Fitting an antibody to a charged site on a helix-turn-helix protein

A surface crowded with arginine and lysine, interrupted by glutamates, amides and leucine, poses a chemical problem: its polar groups are already well served by water, and a binder must compensate for displacing it. Here that surface belonged to a transcriptional regulator from Negativicutes with an XRE-family helix-turn-helix domain, and the binder was an antibody Fv. Every structure and every effect on binding below came from computation, not experiment.

Target sequence: MRLKELRLRQNLNQKDIAKYINKTTQAYSLYERGERDPDSATLILLADFFDVSLDYLLGRTDQSKPTIPPVEKASGDLPQEALDRIEEFKDLMRLKYGKNQ

Starting antibody: VH: EVQLQESGPSLVKPSQTLSLTCSVTGDSIISGSWSWIRKFPGNKLEYMGYISHDGYTDYHPSLKSRISITRDTSKNQHYLQLSSVTTEDTATYYCANLNGDYWGEGTLVTVSA VL: DIVLTQSPATLSVTPGDSVSLSCRASQSVESELHWYQQKSHESPRLLIKYATTLESGIPSRFSGSGSGTDFTLSINSVETEDFGMYFCQQQNQLPYTFGGGTKLEIK

Predicted complex (target, then binder):
């Protein structure tokens, strides 16, 4: 997981990230060290905070943002980065809930 | 087991470029971040910079105008270049992976006319 | 740059004494403070990671405490192999920085 490098490259403090994800600084520190795995909701918040795809955050790709078609502009005023994150969240939900027939 | 070994000249003249190689065995350099650190006479350590798994580099600001860290992933090596050296650059140079606490043996480089 | 100030610069002790080495950061480094030992003609060796976690293979007479800006490395009952240089290092922000070191020497 690329938390430490993302934080260091942006010159961010651990406490600011912890506040955004509604966790203690100690809990975030354990995620950064790899001593505790964040749950899927926290992973999504971390990807949103750093403005990267979940695949990049987890180290599955070297591209920080996926090349995906924009979701239908029913969301109107959202910047493209927010639309990209919405699509990432949809894919995660399909993996979590989209099987079982 | 991961092993790191520094190589290069032990004597460099002022104004020349210092060039060192770190050879890594036991792990791929694309799996982590690899640092250069030097120890001056008088036992002071200085972090010089690193190169990460994706080629991103960070340099100590005091060295930024003179330092370059590069890599060759096919040889599993990374390199330090320090231009325009002076006698104040005389030090033992280490390559390291700080996350795993892997260090090379270090190589003394003397800058002298 | 985050400046790490170590004190004392030199600490002279007799084997069996217990000692504490100080490291102070110019701004918070949270828990991202590590302690290294370096003996003559050797590479640095990690002792304590994340301020308080003893590295595997390091004797339990070593311990670390602190967070934020004030950190302490403690050695309970110094042994003859413990003499050498001790450095703190922060990895909370780039560039990484080392403290100036404390020399632990025999009295």
């Amino acid at each position: 997981m690329r938390l430490k490098e993302l934080r260091l490259r942006q010159n961010l403090n651990q406490k600011d990230i912890a506040k955004y994800i509604n966790k203690t600084t100690q809990a975030y520190s354990l995620y950064e060290r790899g001593e505790r795995d964040p749950d899927s909701a926290t992973l999504i918040l971390l990807a949103d905070f750093f403005d990267v795809s979940l695949d990049y955050l987890l180290g599955r790709t070297d591209q920080s943002k996926p090349t995906i078609p924009p979701v239908e502009k029913a969301s109107g005023d959202l910047p493209q980065e927010a639309l990209d994150r919405i699509e990432e969240f949809k894919d995660l939900m399909r993996l979590k809930y989209g099987k079982n027939q | 087991e991961v092993q790191l070994q520094e190589s290069g000249p032990s004597l460099v003249k002022p104004s020349q470029t210092l060039s060192l190689t770190c050879s890594v065995t036991g792990d791929s350099i694309i799996s982590g971040s690899w640092s250069w650190i030097r120890k001056f006479p008088g036992n002071k350590l200085e972090y010089m910079g690193y190169i990460s798994h994706d080629g991103y580099t960070d340099y100590h600001p005091s060295l930024k105008s003179r330092i370059s860290i590069t890599r060759d992933t096919s040889k599993n090596q990374h390199y330090l270049q320090l231009s325009s050296v002076t006698t104040e650059d005389t030090a033992t140079y280490y390559c390291a992976n700080l996350n795993g606490d892997y260090w090379g043996e270090g190589t003394l480089v003397t800058v002298s006319a | 740059d985050i400046v790490l100030t170590q004190s004392p610069a030199t600490l002279s002790v007799t084997p069996g004494d217990s000692v504490s080495l100080s490291c102070r950061a110019s701004q918070s480094v949270e828990s991202e403070l590590h302690w290294y030992q370096q003996k003559s003609h050797e590479s640095p060796r990690l002792l304590i990671k994340y301020a308080t976690t003893l590295e595997s293979g390091i004797p339990s007479r070593f311990s670390g405490s602190g967070s934020g800006t004030d950190f302490t490395l403690s050695i309970n009952s110094v042994e003859t192999e413990d003499f050498g240089m001790y450095f703190c290092q922060q990895q909370n922000q780039l560039p990484y920085t080392f403290g100036g070191g404390t020399k632990l020497e025999i009295k």

Numbering ran sequentially along each chain. Each candidate was built from, and compared with, the best design so far, called the parent sequence.

Candidate 1. Light-chain p.Asn92Tyr and p.Gln93Leu altered CDR-L3, where Asn92 had hydrogen-bonded to target Arg7 and Gln93 to target Asn13. Binding was predicted to be tighter, and this became the parent sequence. Tyr92 kept the backbone bond to Arg7, lay against Arg7, Asn13 and Gln14, and hydrogen-bonded to Asn13 and the Gln14 backbone. Leu93 rested on target Asn11. A ring offering both surface and a hydroxyl plausibly suited this polar patch, although the mutations were not separated.

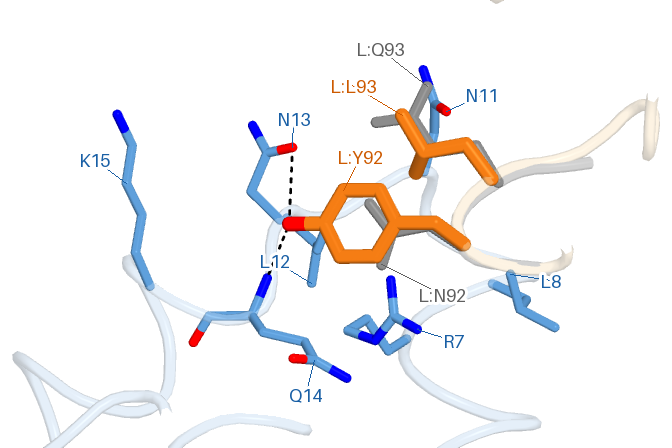
Light-chain p.Asn92Tyr and p.Gln93Leu near target Arg7, Asn11, Asn13 and Gln14, with old side chains gray, new ones orange and target residues blue. Throughout, dashed lines are the polar contacts of just the one model drawn; only those that persist from model to model count as bonds in the text.

Candidate 2. Heavy-chain p.Asp54Leu and p.Tyr56Leu accompanied light-chain p.Leu93Asp. In CDR-H2, Asp54 had formed a salt bridge with target Arg9 and Tyr56 had packed against it; Leu93 had touched target Asn11. The candidate probably bound far less strongly. No reliable pose emerged, but stripping Arg9 of both a countercharge and a ring was a plausible cause.

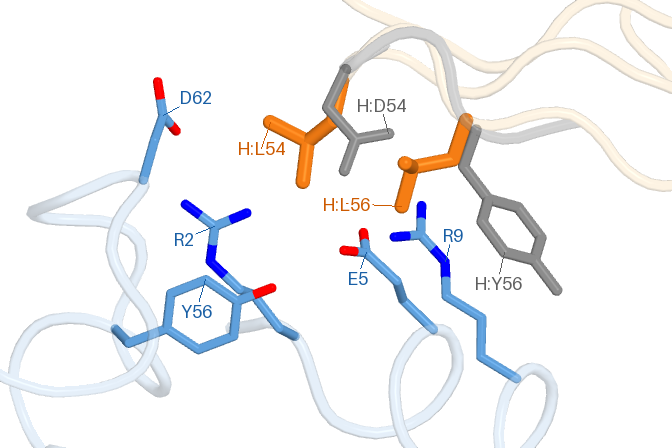
Heavy-chain p.Asp54Leu and p.Tyr56Leu overlaid on the parent pose, near target Arg2, Glu5 and Arg9.

Candidate 3. Light-chain p.Tyr50Arg and p.Leu93Pro replaced residues lying against target Arg33 and Asn11, respectively. Predicted affinity was sharply reduced. The complex could not be modelled with confidence. Arginine may have repelled Arg33, or proline may have distorted CDR-L3.

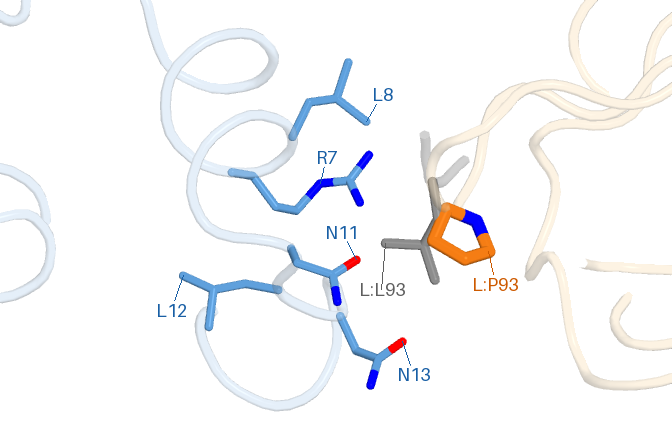
Light-chain p.Leu93Pro overlaid on the parent pose, near target Arg7, Leu8 and Asn11.

Candidate 4. Heavy-chain p.Tyr56Leu and light-chain p.Tyr92Asn removed the rings against target Arg9 and target Arg7, Asn13 and Gln14. Affinity probably sank far below that of the parent sequence. Leu56 still touched Arg9, and Asn92 bonded to Arg7 and Asn13, but the packing at 92 vanished. New hydrogen bonds elsewhere apparently could not replace the aromatic surfaces.

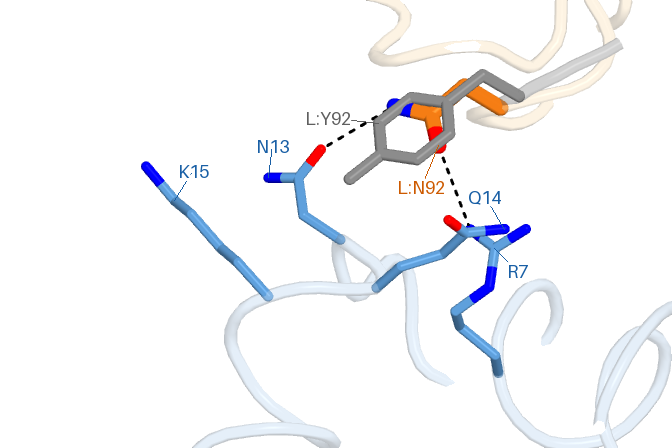
Light-chain p.Tyr92Asn beside target Arg7, Asn13 and Gln14.

Candidate 5. Heavy-chain p.His53Arg and p.Asp54Tyr joined light-chain p.Gln91Asp. His53 had hydrogen-bonded to and packed on target Glu5, Asp54 had paired with target Arg9, and Gln91 had grazed target Lys4 and Leu8. Much weaker binding was expected. The pose was uncertain, though a more positive CDR-H2 would plausibly have suited target Arg2 and Arg9 poorly.

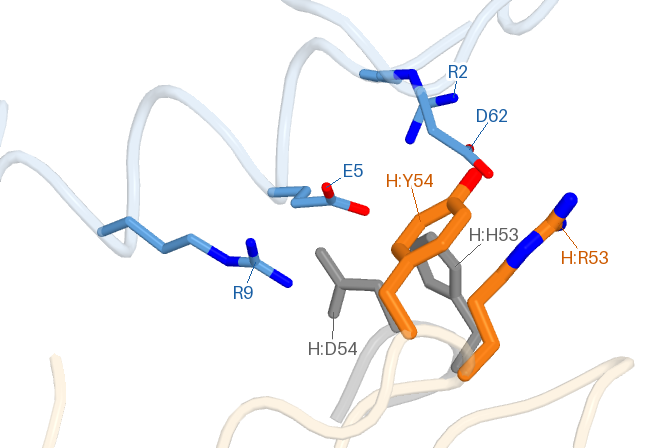
Heavy-chain p.His53Arg and p.Asp54Tyr overlaid on the parent pose, near target Arg2, Glu5 and Arg9.

Candidate 6. Heavy-chain p.Ser31Arg and p.Ser33Asn changed CDR-H1 residues without steady target contacts. Light-chain p.Ser31Asp and p.Gln91Asp changed residues that had brushed target Arg33 and target Lys4 and Leu8, respectively. With these introduced, the modelled complex was tighter, and all four entered the parent sequence. Asp91 formed a salt bridge and a backbone hydrogen bond with Lys4, light-chain Glu32 gained a bond to target Gln14, and the other mutated positions remained peripheral. Better charge matching may have helped, but no single mutation could claim the gain.

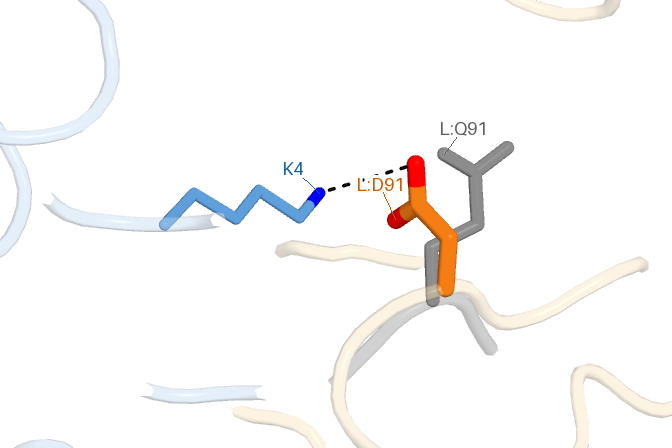
Light-chain p.Gln91Asp beside target Lys4.

Candidate 7. Heavy-chain p.Ser52Ala and p.Asn99Asp came with light-chain p.Asp31Ser and p.Tyr92Asn. Ser52 had hydrogen-bonded to target Arg9, Asn99 had lacked steady contacts, Asp31 had skimmed target Arg33, and Tyr92 had covered target Arg7, Asn13 and Gln14. Binding was likely looser than in the parent sequence. Ala52 lost its hydrogen bond and Asn92 held only Arg7. These losses seemingly outweighed a new salt bridge from light-chain Glu32 to Arg33.

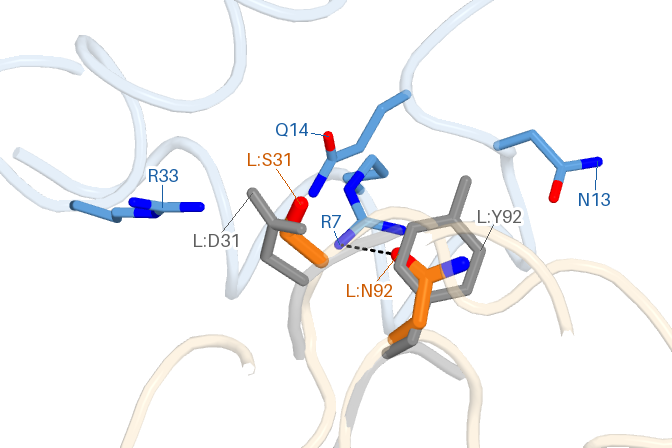
Light-chain p.Tyr92Asn and p.Asp31Ser with target Arg7, Asn13, Gln14 and Arg33.

Candidate 8. Heavy-chain p.Ser52Ala and light-chain p.Tyr92Asn alone removed the hydroxyl bonded to target Arg9 and the ring over target Arg7, Asn13 and Gln14. This candidate probably bound less strongly. Ala52 scarcely reached Arg9, and Asn92 kept just its backbone bond to Arg7. The pair thus sufficed for a predicted loss, though their shares remained unknown.

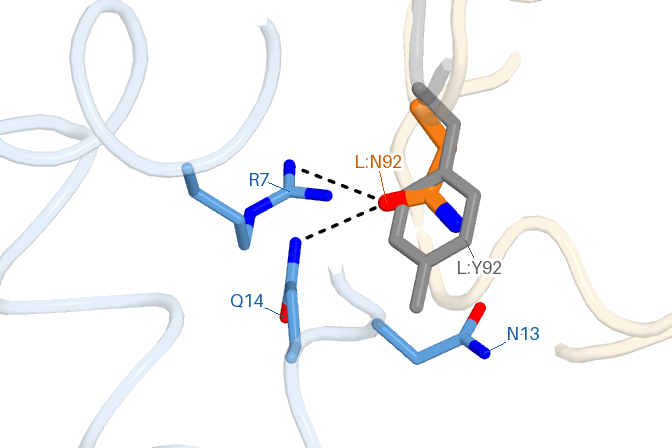
Light-chain p.Tyr92Asn with target Arg7, Asn13 and Gln14.

Candidate 9. Light-chain p.Asp91Gln and p.Tyr92Asn restored the starting residues where Asp91 had paired with target Lys4 and Tyr92 had spanned target Arg7, Asn13 and Gln14. Computed affinity was reduced. Gln91 kept only the backbone bond to Lys4, while Asn92 bonded to Arg7 and Gln14 without packing. Hydrogen bonds again seemed an incomplete substitute for the ring.

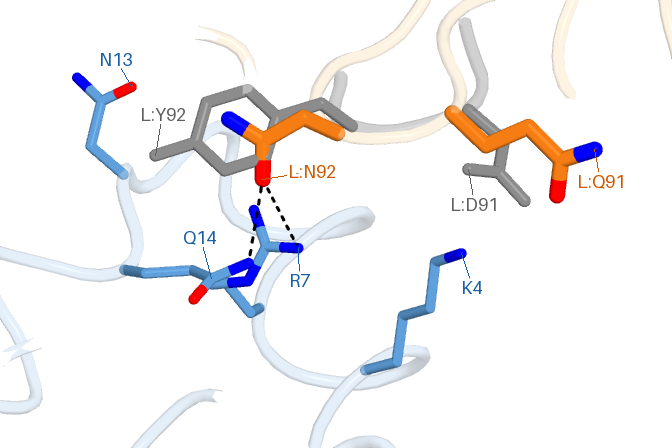
Light-chain p.Asp91Gln and p.Tyr92Asn with target Lys4, Arg7, Asn13 and Gln14.

Candidate 10. Light-chain p.Tyr50Asp and p.Asp91Tyr replaced the CDR-L2 ring on target Arg33 and the carboxylate paired with target Lys4. Affinity probably fell well below that of the parent sequence. Asp50 hardly touched Arg33, and Tyr91 retained only the backbone bond to Lys4. Opposite charge apparently did not guarantee a contact, perhaps because aspartate was too short.

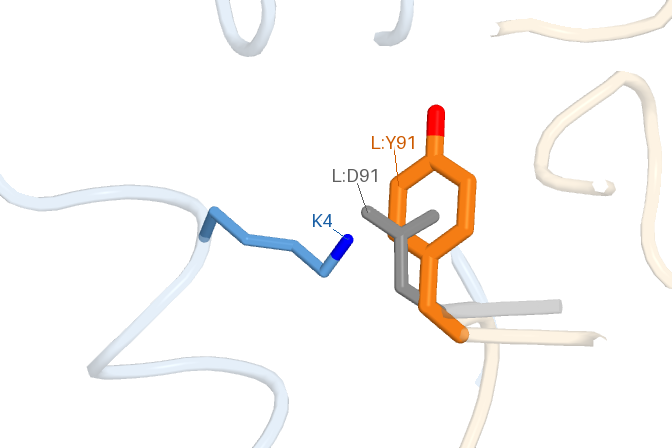
Light-chain p.Asp91Tyr beside target Lys4.

Candidate 11. Heavy-chain p.Tyr56Arg changed the residue lying on target Arg9, and light-chain p.Asp91Glu lengthened the partner of target Lys4. Binding was presumably much weaker. Glu91 preserved both interactions with Lys4, but Arg56 brought positive charge against Arg9, making repulsion a reasonable suspect. Light-chain hydrogen bonds to target Asn13 and Gln14 also disappeared.

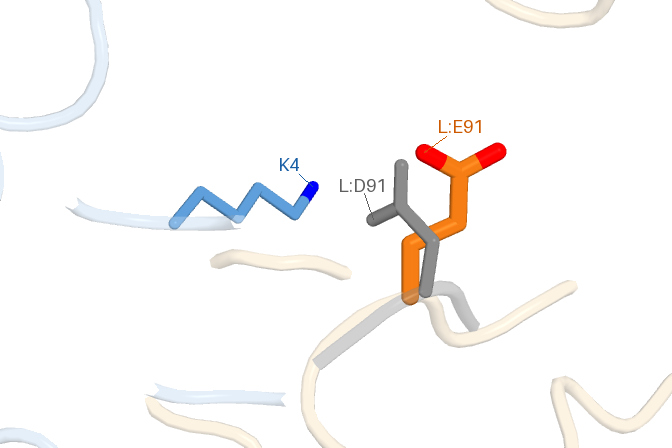
Light-chain p.Asp91Glu beside target Lys4.

Candidate 12. Heavy-chain p.Asp54Arg reversed the charge paired with target Arg9, while light-chain p.Tyr92Asn shrank the residue covering target Arg7, Asn13 and Gln14. With both introduced, the predicted complex was far weaker. No dependable pose was found. Since Asn92 had appeared in milder losses, arginine facing Arg9 probably added to the damage.

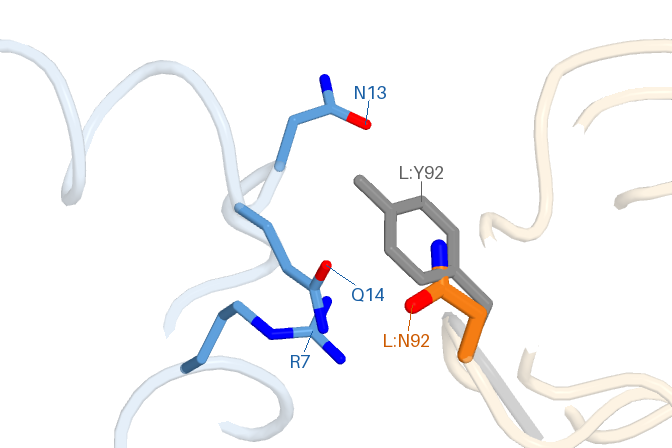
Light-chain p.Tyr92Asn overlaid on the parent pose, near target Arg7, Asn13 and Gln14.

Candidate 13. Heavy-chain p.Tyr56Leu and light-chain p.Tyr96His replaced tyrosines resting on target Arg9 and Leu8, respectively. The predicted outcome was much looser binding. Both contacts persisted, and heavy-chain Asp54 even gained a salt bridge to target Arg2, so the contacts did not explain the result. Leucine may have covered arginine less well than a flat ring did.

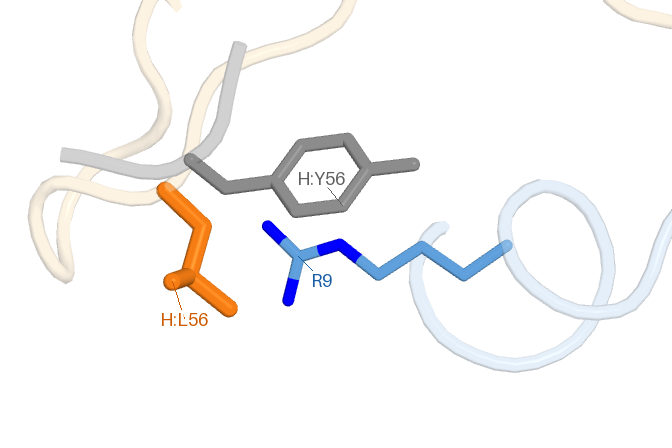
Heavy-chain p.Tyr56Leu beside target Arg9.

Candidate 14. Heavy-chain p.Tyr56Asn and light-chain p.Tyr92Gln substituted amides for the rings on target Arg9 and target Arg7, Asn13 and Gln14. The candidate probably bound far less strongly. Asn56 nearly lost Arg9; Gln92 bonded to Arg7 and packed on Gln14 but released Asn13. The amides likely offered too little surface.

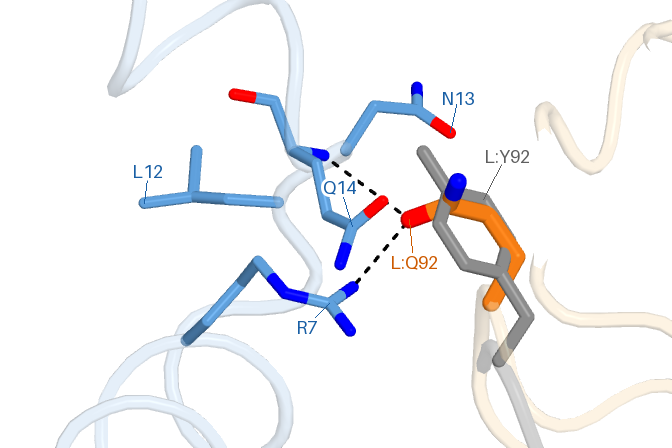
Light-chain p.Tyr92Gln with target Arg7, Leu12, Asn13 and Gln14.

Candidate 15. Heavy-chain p.Asp54Glu lengthened the acid paired with target Arg9. Light-chain p.Tyr92Arg and p.Leu93Ile changed the ring over target Arg7, Asn13 and Gln14 and its neighbor, which by then only brushed the target around Asn11. Modelled affinity was greatly reduced. Without a trustworthy pose the cause stayed unclear, although Arg92 could have repelled Arg7.

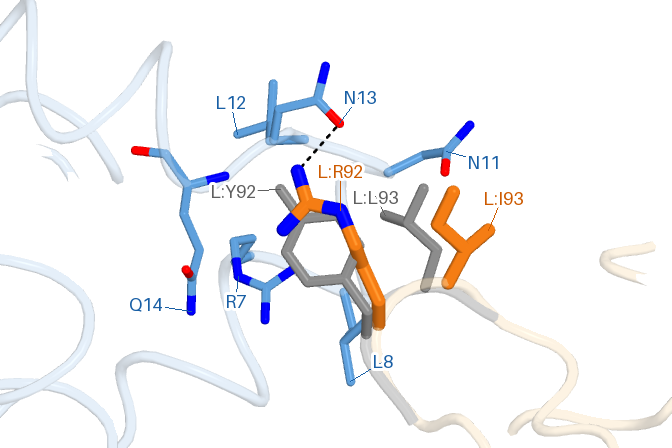
Light-chain p.Tyr92Arg and p.Leu93Ile overlaid on the parent pose, near target Arg7, Asn11, Asn13 and Gln14.

Candidate 16. Light-chain p.Glu30Asp, p.Glu32Asp and p.Asp91Leu altered three acids. Glu30 had grazed target Gln14 and Thr25. Light-chain Glu32 had bonded to Gln14 and sat near the target's own Glu32, and both it and Asp91 had formed salt bridges with target Lys4. Affinity probably dropped far below that of the parent sequence. The pose was unresolved; shortening one partner of Lys4 and making the other nonpolar may have stranded its charge.

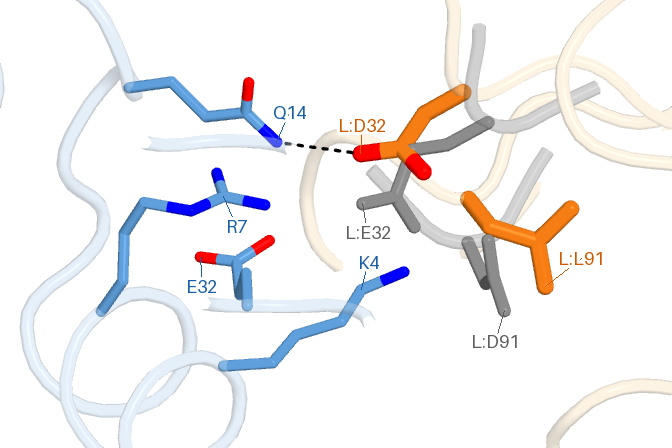
Light-chain p.Glu32Asp and p.Asp91Leu overlaid on the parent pose, near target Lys4, Arg7, Gln14 and Glu32.

Candidate 17. Light-chain p.Asp91Gln and p.Tyr96Phe changed the acid paired with target Lys4 and the ring against target Leu8. Binding was presumably on par with the parent sequence, which was retained. Gln91 kept its backbone bond without the salt bridge, and Phe96 still packed on Leu8. Either the bridge and the hydroxyl both mattered little, or their effects cancelled. This pointed toward Tyr92 as the costlier loss in candidate 9.

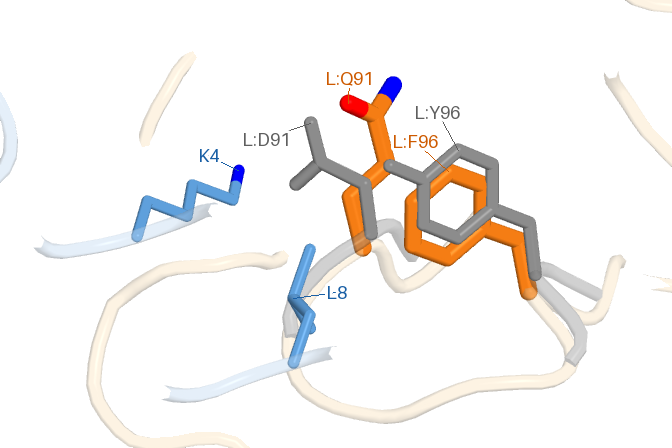
Light-chain p.Asp91Gln and p.Tyr96Phe with target Lys4 and Leu8.

Candidate 18. Heavy-chain p.Tyr56Trp and light-chain p.Tyr96Phe changed the rings on target Arg9 and Leu8. Light-chain p.Glu32Asn replaced the acid that had engaged target Lys4 and Gln14 while lying near target Glu32. With all three introduced, the predicted complex was tighter, and they were kept. Trp56 and Phe96 maintained the packing, while Asn32 hydrogen-bonded to Lys4 without the like-charge encounter. A broader ring on arginine and relief of repulsion were both plausible contributors.

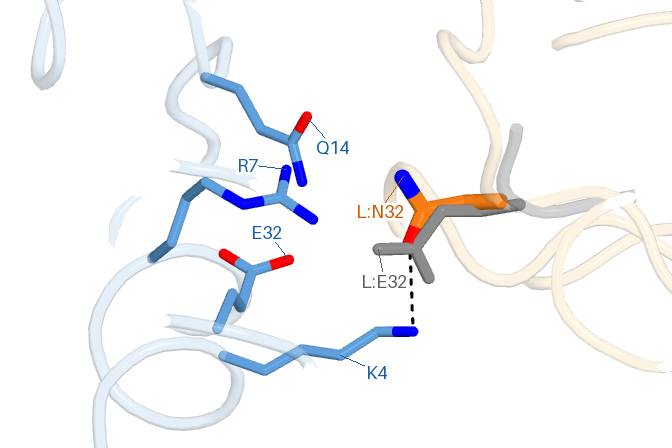
Light-chain p.Glu32Asn with target Lys4, Arg7, Gln14 and Glu32.

Candidate 18 was the best overall, combining its mutations with those of candidates 1 and 6. It was predicted to bind far more strongly than the starting antibody, with a confidently modelled interface.

Final antibody: VH: EVQLQESGPSLVKPSQTLSLTCSVTGDSIIRGNWSWIRKFPGNKLEYMGYISHDGWTDYHPSLKSRISITRDTSKNQHYLQLSSVTTEDTATYYCANLNGDYWGEGTLVTVSA VL: DIVLTQSPATLSVTPGDSVSLSCRASQSVEDNLHWYQQKSHESPRLLIKYATTLESGIPSRFSGSGSGTDFTLSINSVETEDFGMYFCQQDYLLPFTFGGGTKLEIK

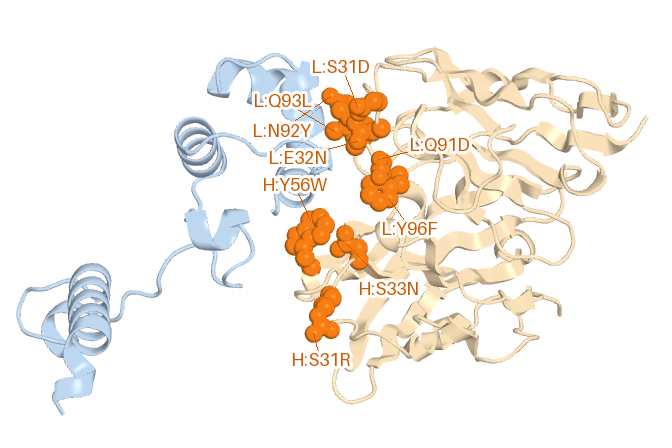
The final complex, with the target pale blue, the antibody pale orange and side chains differing from the start as orange spheres.

The predictions favored aromatic surfaces against this target's arginines, supported by polar partners. Target Arg9 was best served by a ring at heavy-chain 56, finally tryptophan, with Ser52 and Asp54 alongside and His53 bonding to target Arg2 and Glu5. Light-chain Tyr92 covered target Arg7, Asn13 and Gln14, with Leu93 on target Asn11. Light-chain Tyr50 lay on target Arg33, which also bonded to light-chain Asp31 and Thr53 in the final model. Target Leu8 took nonpolar packing from light-chain Leu94 and Phe96. Target Lys4 accepted light-chain Asn32 and Asp91, although glutamine at 91 was tolerated alongside Phe96.

The predictions disfavored trading those rings for smaller side chains, placing arginine opposite the target's arginines, and leaving Lys4 short of polar partners. An acid near target Glu32 may also have been a liability. Because mutations always came in groups, these preferences remained inferences from patterns across candidates.